# Redesigning an antibody Fv against a FixH family protein

The target is a FixH family protein from *Poseidonibacter lekithochrous*: MKILTNILLVSVLGLGFAQAKDKDYSASIEGEQALKVGVNQINVSIKSKTIPVYNADVKLKVFQENNKIMTYKTKKINKEGKYVFNVNLEQKGTYNYLLSYKRMGGVIHRVRGDWEVR

The starting Fv, with its heavy chain (HC) and light chain (LC) each numbered sequentially: VH: EVQLVESGGGLVQPGGSLRLSCAASGFTFSSYSMSWVRQAPGKGLEWVSLIRLSGSSTYYADSVKGRFTISRDNSKNTLYLQMNSLRAEDTAVYYCARGTSSPFDNHFNVWGQGTLVTVSS VL: DIQMTQSPSSLSASVGDRVTITCQASQDIDYELNWYQQKPGKAPKLLIYDYERLATGVPSRFSGSGSGTDFTFTISSLQPEDIATYYCQQYDDFPLTFGQGTKVEIK

Modelled complex:
């Protein structure tokens, strides 16, 4: 069961060692719409052009003022083609995040954003 | 001209206290994280502490945690380091360094000339 | 804590030589590494941030590369004014940590 959702760009798999430019990679983040205090499931879908990226090292940093940076890592992808994080957001307010991902031997890609927890 | 000027260094006995100051000018002080970085005589650089833009978040090296307190006064464009329970191994030149506005990008592109702290019996 | 190990501890080279310094992190730090130059009696100076980006006003003979745990700093053609100690510094996680330094001298 393969799900190809939340992808703005479709990429073609190259020679296995080929470096893709940043515009050839895309990531979509799900679970941001209903963030709450406590544990939140954040799903990340990564593609190189048209091809889902299954063997990525994925790291998510989360920061809120007055708190230590939280770092989450995974190499595991679920049956829906998504990298899953269980992020513990202990307080309401604004969080900054940095999503980093790469294939082995590949170029790192970074996505930055903010979350509001009500 | 962007400038950082440290002061407050000197000779102090073990167990004593000192307060370092760093006067900032030429930039919007409240828009940058600030750090203290030290260098013992003949040794390498050691990061000591960082304070975020408003002063709400602070970070410390393990070697100084519980003894040193970083603070800032954005209305005076001044960074401080309160050093208590000083030890001989705290002897170093202490540099004030300007960071960035980002919590994830910590590089130091402006440095003061340093102030020497000597902890000796 | 993330430990940063530089190699070599010191080196001597002739003017015009290509100089290479390596920095190894004790864990994967992605690209989150800076390089500093410190001349004797002076404050450190940022040369490279975000592993490969030149700081403002830094000559193009300086470059950085690498990823993960292994990073390289290069001076493509050593100049007399490049005599200094060079430090890497990671910013992946607190506490921020520097390498032990590499002293570069002219033969």
């Amino acid at each position: 069961m393969k799900i190809l959702t939340n992808i703005l760009l479709v990429s073609v798999l190259g020679l296995g060692f080929a470096q893709a430019k940043d515009k050839d990679y895309s990531a979509s983040i799900e679970g941001e719409q209903a963030l709450k205090v406590g544990v939140n499931q954040i799903n990340v879908s990564i593609k190189s052009k048209t091809i889902p990226v299954y063997n990525a090292d994925v790291k998510l940093k989360v920061f809120q003022e007055n708190n230590k940076i939280m770092t989450y890592k995974t190499k595991k992808i679920n049956k829906e083609g998504k990298y899953v994080f269980n992020v513990n957001l202990e307080q309401k307010g604004t969080y900054n995040y940095l999503l980093s991902y790469k294939r082995m031997g590949g170029v790192i890609h970074r996505v930055r954003g903010d979350w509001e927890v009500r | 001209e962007v400038q950082l000027v440290e002061s407050g260094g000197g000779l102090v006995q073990p167990g004593g206290s000192l307060r370092l100051s760093c006067a900032a000018s030429g930039f919007t002080f409240s828009s940058y994280s600030m750090s203290w970085v030290r260098q013992a005589p003949g040794k390498g650089l050691e990061w000591v502490s960082l304070i975020r833009l408003s002063g709400s978040s602070t970070y410390y090296a393990d070697s100084v945690k519980g003894r040193f307190t970083i603070s800032r006064d954005n209305s005076k464009n001044t960074l401080y380091l309160q050093m208590n329970s000083l030890r001989a191994e705290d002897t170093a030149v202490y540099y004030c360094a300007r960071g960035t506005s980002s919590p994830f990008d910590n590089h130091f592109n402006v440095w003061g000339q340093g102030t020497l702290v000597t902890v000796s019996s | 804590d993330i430990q940063m190990t530089q190699s070599p501890s010191s080196l001597s080279a002739s003017v015009g030589d290509r100089v290479t310094i390596t920095c190894q992190a004790s864990q994967d730090i992605d690209y989150e590494l800076n390089w500093y130059q410190q001349k004797p009696g002076k404050a450190p100076k940022l040369l490279i941030y975000d592993y490969e980006r030149l700081a403002t006003g830094v000559p193009s003979r300086f470059s950085g590369s690498g990823s993960g745990t292994d990073f390289t700093f290069t001076i493509s053609s050593l100049q007399p004014e490049d005599i200094a100690t060079y430090y890497c510094q990671q910013y992946d996680d607190f506490p921020l940590t520097f390498g032990q330094g590499t002293k570069v001298e002219i033969k």

Every structure and every shift in binding described here is computed, not measured.

## HC P103Y

The predicted affinity of HC P103Y falls far below that of the starting design, our first template. The proline sits in CDR-H3 and rests against target F63 and N96. With tyrosine there, the Fv cannot be placed reliably on the target, so the new contacts are unknown. The larger ring may not fit, or the loop may depend on proline's rigidity. Proline stays.

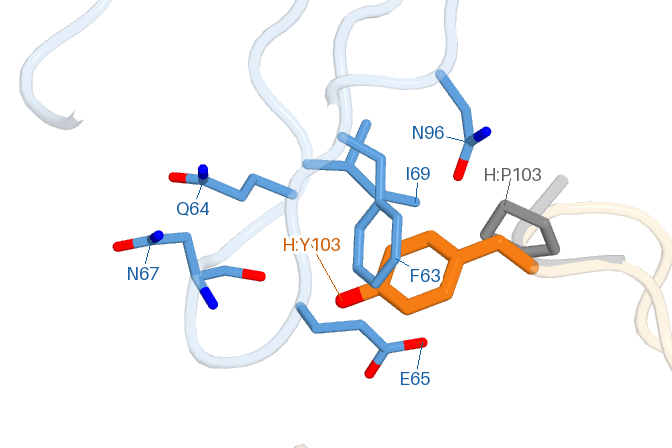
HC P103Y laid onto the template's pose near target F63, I69 and N96, with the old side chain in gray, the new one in orange and target residues in blue. Only one of the repeated predictions is pictured each time, with dashes for its possible hydrogen bonds; the text counts only contacts that most of the models share.

## HC S56G

HC S56G seems to help predicted binding. The serine, in CDR-H2, only grazes target E65 and N66, and the glycine just brushes N66, so the contacts don't explain the gain. Glycine allows backbone angles that other residues find costly, which may help this loop settle beside the target. This mutant becomes the template.

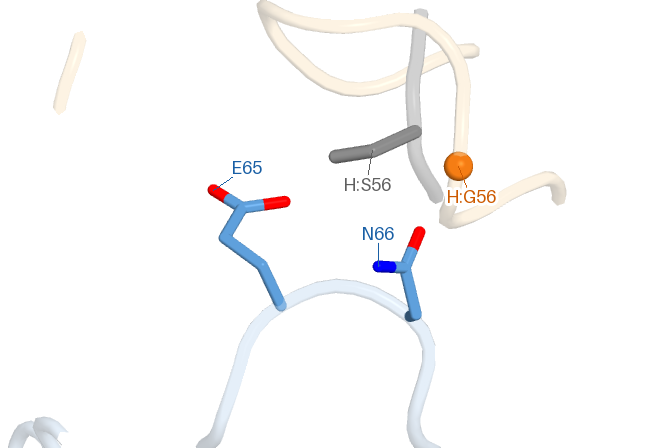
HC S56G beside target E65 and N66.

## HC S57T

Following HC S57T, modelled binding is essentially unaltered. This CDR-H2 serine hydrogen-bonds to the backbone of target N66. Threonine keeps that bond and adds one to target E65. Nearby, HC Y59 gives up a hydrogen bond to the backbone of target N67 and leans on target K68 instead. The gains and losses may cancel, and the template keeps its serine.

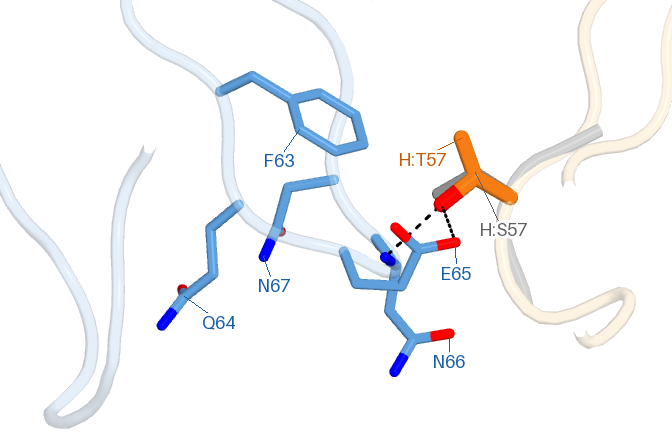
HC S57T alongside the target stretch from F63 to N67.

## LC Y31N

The takeaway for LC Y31N is that predicted binding holds steady. Both side chains lie against target I108 from CDR-L1, which suggests the aromatic ring is dispensable. Elsewhere, LC D30 gains a salt bridge to target K102, and HC S57 picks up contacts with target F63 and the N67 backbone, while HC Y59 loses its bond to that backbone. The change is not carried forward.

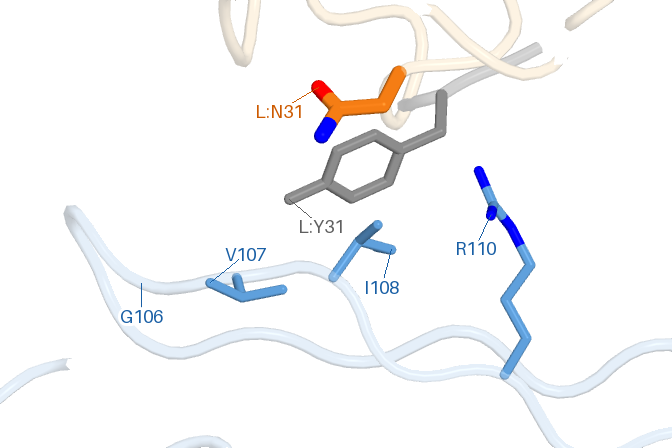
LC Y31N near target G106, V107, I108 and R110.

## LC D30G

Judged against the template, the LC D30G mutant's computed hold is neither firmer nor looser. The CDR-L1 aspartate lies against target K59 and forms a salt bridge with it, whereas glycine makes no lasting contact. LC D92 also pairs with K59 in the starting design, which may be why this bridge can be spared. The template keeps the aspartate.

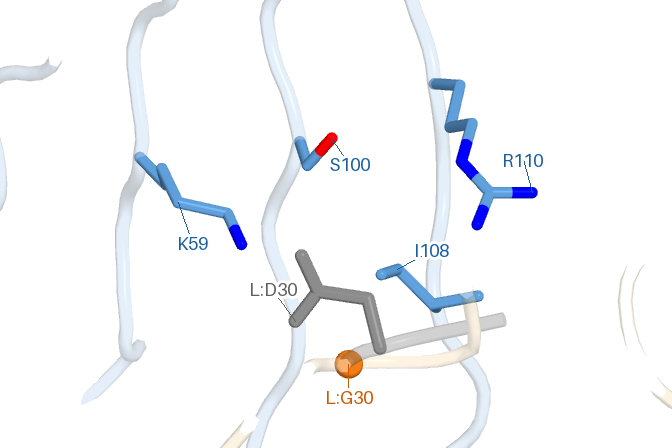
LC D30G with target K59, S100, I108 and R110.

## HC R52L

In the HC R52L mutant, the Fv's predicted hold on the target is weaker. This CDR-H2 arginine does two jobs, pressing against target F63 and pairing its positive charge with target E65. Leucine preserves the contact with F63 but cannot form the salt bridge, and the Fv shifts on the target. Hydrophobic contact alone appears insufficient here, so arginine stays.

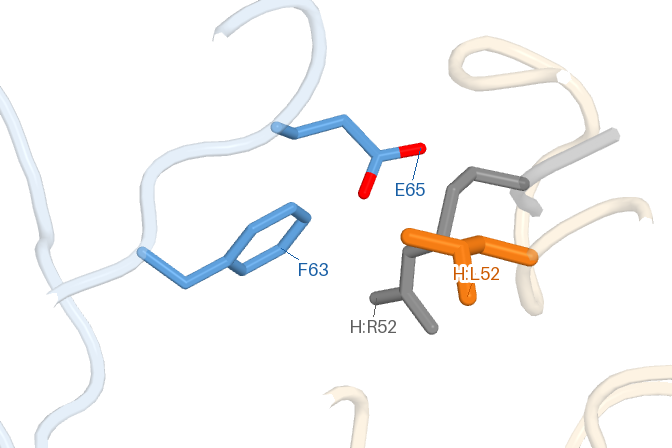
HC R52L next to target F63 and E65.

## HC S54T

Predicted affinity for HC S54T shows no real departure from the template. The serine, also in CDR-H2, only skims target E65, and threonine has no consistent partner. A side chain this peripheral probably has little to gain or lose from an extra methyl group. The change is set aside.

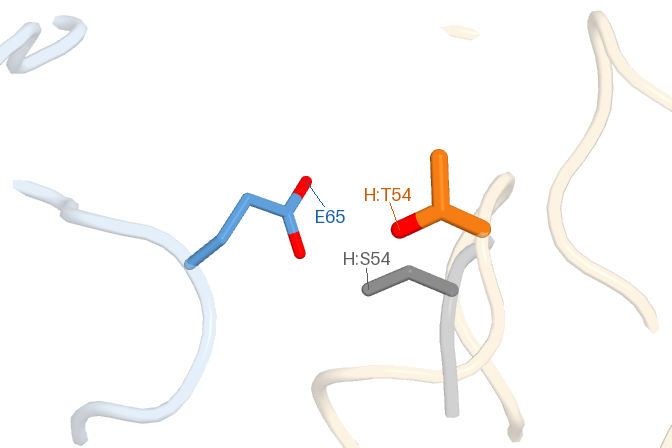
HC S54T near target E65.

## LC D50P

LC D50P seems to hurt modelled binding. The CDR-L2 aspartate forms a salt bridge with target R110, and proline offers no contact in its place. LC D28 also ends up near the like-charged target D57, and HC Y59 loses its bond to the target N67 backbone. The missing charge pair is the simplest explanation, though proline may strain the loop too. The aspartate is retained.

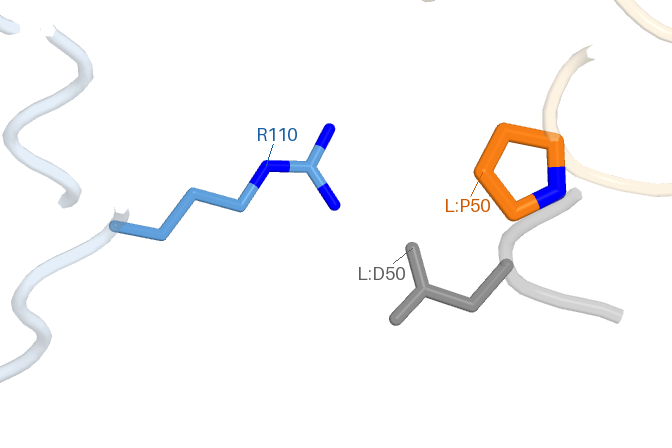
LC D50P beside target R110.

## LC E32Y

With LC E32Y, predicted binding is reduced. In the template, this CDR-L1 glutamate forms salt bridges with target K61 and R110. Tyrosine lies against both, reaches target L98 and hydrogen-bonds to target S100. It touches more of the target, but a neutral ring seems a poor substitute for a negative charge between two basic side chains. The template is unchanged.

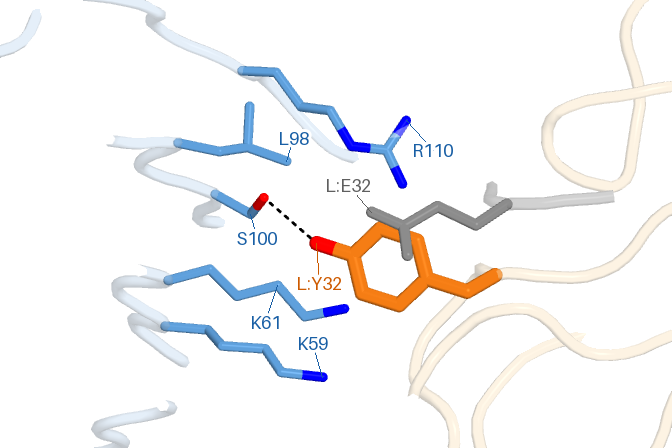
LC E32Y among target K59, K61, L98, S100 and R110.

## LC E32D

For LC E32D, the upshot is that computed binding deteriorates. Aspartate keeps the salt bridges to target K61 and R110, so the contacts alone don't account for the drop. Being one carbon shorter, it may reach those partners with poorer geometry. Together with the tyrosine mutant, this suggests that both charge and length matter here. Glutamate stays.

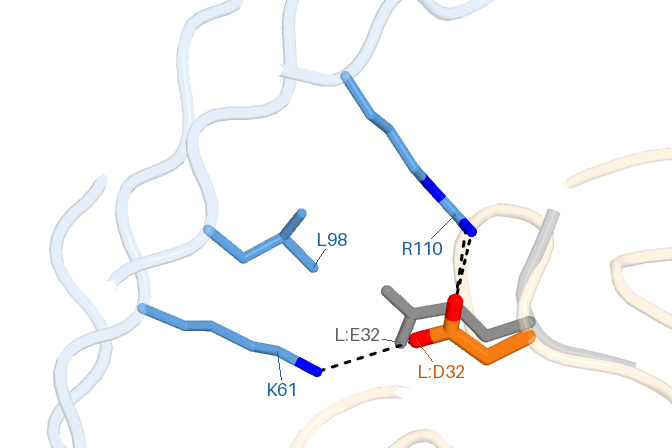
LC E32D with target K61, L98 and R110.

## HC D105A

Compared with the template, HC D105A has a looser predicted grip. The CDR-H3 aspartate pairs with target R112, while the small, neutral alanine makes no stable contact. No other contact comes or goes, so the lost salt bridge is the likely cause. The change is dropped.

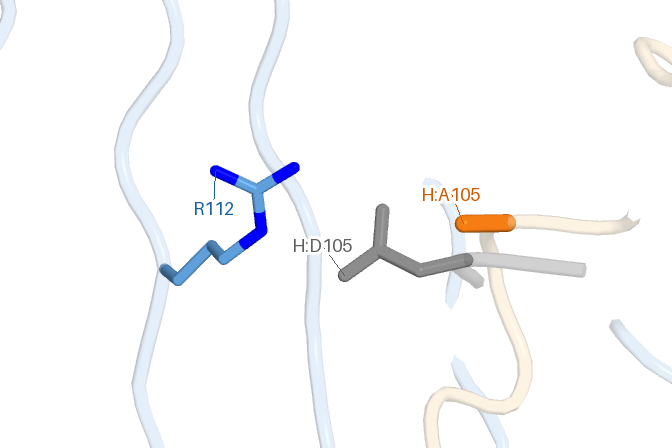
HC D105A next to target R112.

## LC D50W

In the LC D50W mutant, the modelled hold is far weaker. Tryptophan lies against target R110, but the aspartate's salt bridge is gone, and so is the one between LC E32 and target K61. The bulky ring may disturb its neighbors as well as removing a charge. Both substitutions at this position point to a preference for an acid opposite R110, and the template keeps it.

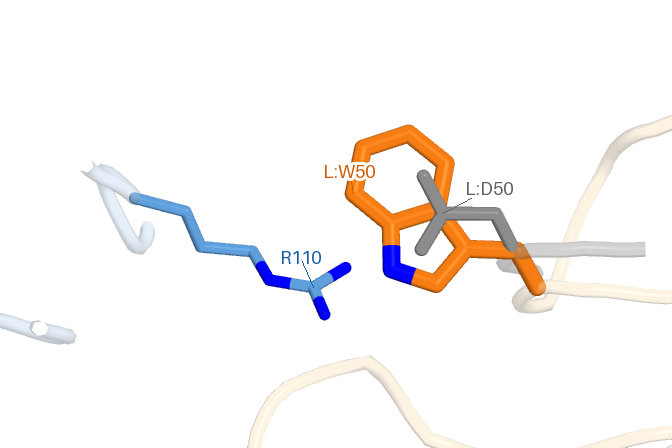
LC D50W beside target R110.

## HC R52G

Expected affinity for HC R52G declines steeply from the template. Glycine loses both the salt bridge with target E65 and the contact with target F63, and HC Y59 no longer bonds to the target N67 backbone. Leucine, which still touches F63, costs less, so the arginine's charge and its bulk probably both contribute. Arginine remains in place.

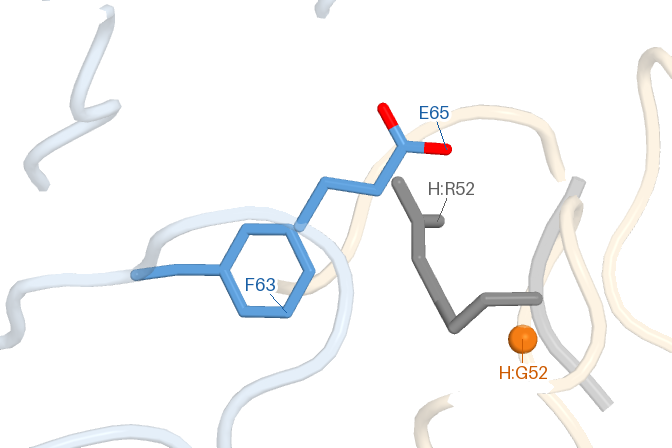
HC R52G with target F63 and E65.

## HC S57D

HC S57D looks very damaging to predicted binding. Aspartate keeps the serine's hydrogen bond to the target N66 backbone, adds one to the N67 backbone and nestles against E65 and N66. However, this puts its negative charge beside that of target E65. HC R52 also comes away from target F63, and HC Y59 loses its bond to target N67. Repulsion and these disturbances plausibly outweigh the added contacts, and the change is discarded.

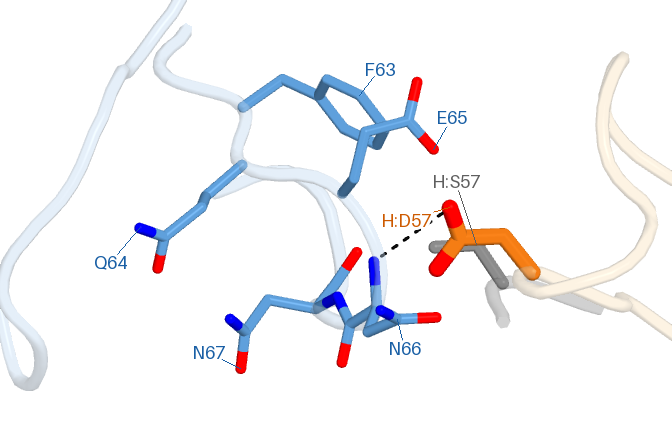
HC S57D alongside target F63, E65, N66 and N67.

## LC Y31G

Following LC Y31G, computed binding is enhanced. The tyrosine's contact with target I108 disappears, and glycine makes only glancing contact with target R110. Next door, though, LC D30 gains a salt bridge to target K102 and a backbone hydrogen bond to R110. HC Y59 loses its bond to the target N67 backbone.

Asparagine at this position also brings the K102 bridge without a net gain, so that bridge is unlikely to be the whole story. Glycine may let the CDR-L1 backbone sit more snugly against the target. This mutant becomes the template, carrying HC S56G with it.

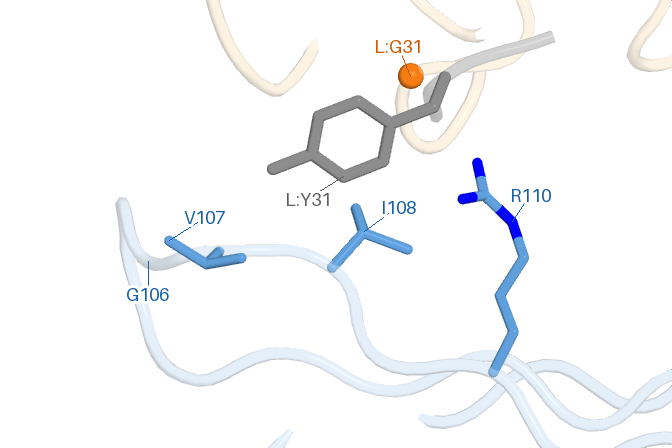
LC Y31G near target G106, V107, I108 and R110.

## HC S57T, revisited

The takeaway for HC S57T on the current template is that predicted binding improves. Here the serine hydrogen-bonds to target E65 and the N66 backbone. Threonine keeps the backbone bond, gives up E65 and settles against target F63, plausibly through its extra methyl group.

The same change is neutral on the earlier template, where it does not pick up F63. The two templates differ only by LC Y31G, so a change on one chain appears to alter what works on the other. Threonine joins the template.

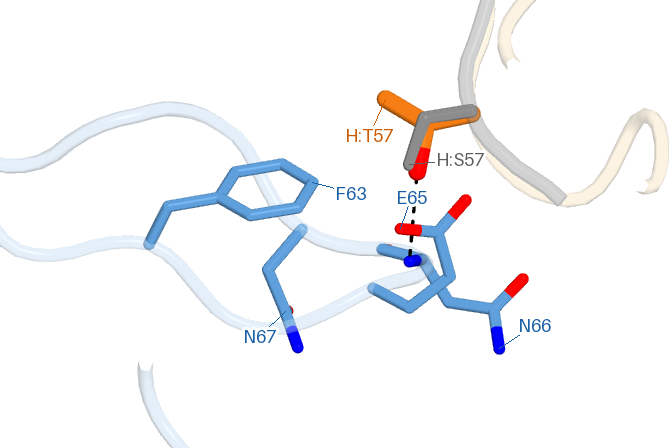
HC S57T with target F63, E65, N66 and N67.

## HC H107Y

Set against the template, HC H107Y has about the same predicted hold. Although the position is in CDR-H3, neither histidine nor tyrosine makes a persistent contact with the target, which probably explains the indifference. Histidine stays.

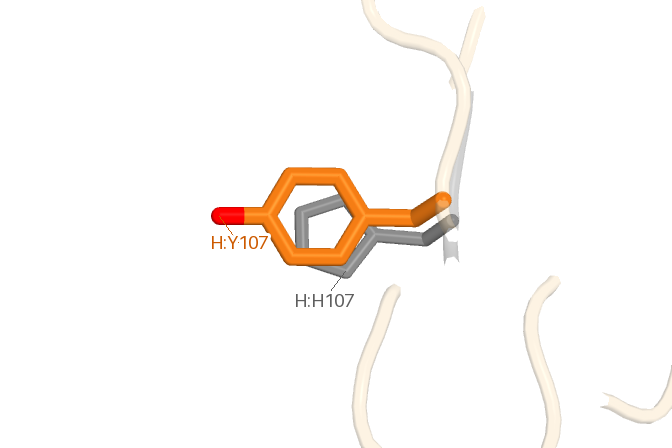
HC H107Y, with no target residue close enough to be drawn.

## HC S56G + HC S57T + LC Y31G

The best design overall combines these three changes: VH: EVQLVESGGGLVQPGGSLRLSCAASGFTFSSYSMSWVRQAPGKGLEWVSLIRLSGGTTYYADSVKGRFTISRDNSKNTLYLQMNSLRAEDTAVYYCARGTSSPFDNHFNVWGQGTLVTVSS VL: DIQMTQSPSSLSASVGDRVTITCQASQDIDGELNWYQQKPGKAPKLLIYDYERLATGVPSRFSGSGSGTDFTFTISSLQPEDIATYYCQQYDDFPLTFGQGTKVEIK

It is predicted to bind far better than the starting Fv, and its interface is modelled with confidence.

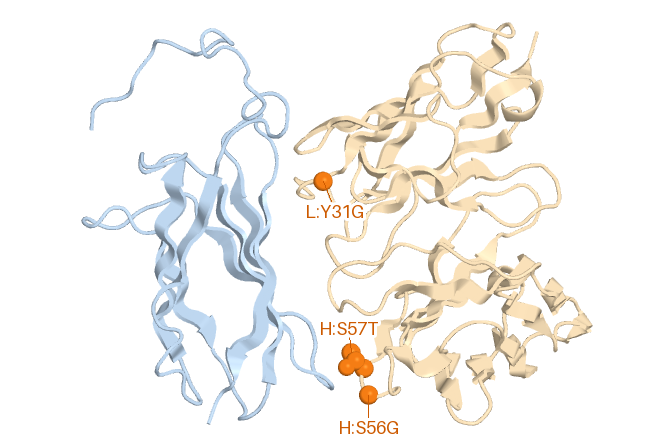
The whole final complex, with the target in pale blue, the Fv in pale orange and the changes HC S56G + HC S57T + LC Y31G as orange spheres.

## What this target wants from a binder

The predictions favor acidic side chains facing the target's basic strands: LC E32 against K61, LC D50 against R110 and HC D105 against R112. At LC 32, glutamate is preferred over the shorter aspartate. LC D28, D30 and D92 add salt bridges to target lysines, although D30 is dispensable on the template where it is tested, and the other two are never varied.

Around target F63 and E65, the predictions favor arginine at HC 52 for charge and nonpolar contact, and proline over tyrosine at HC 103. The untested HC F104 lies against a broad patch that includes target F63, I69, Y97 and L98, and looks like a hydrophobic anchor. Glycine is favored at HC 56 and LC 31, each beside a residue that engages the target. With both glycines present, threonine suits HC 57, where it meets target F63 and the N66 backbone.

The predictions argue against placing an acid at HC 57 beside target E65, stripping the charge from HC 52 or HC 105, and trading the acids at LC 32 or LC 50 for neutral rings, even when the replacement touches more of the target.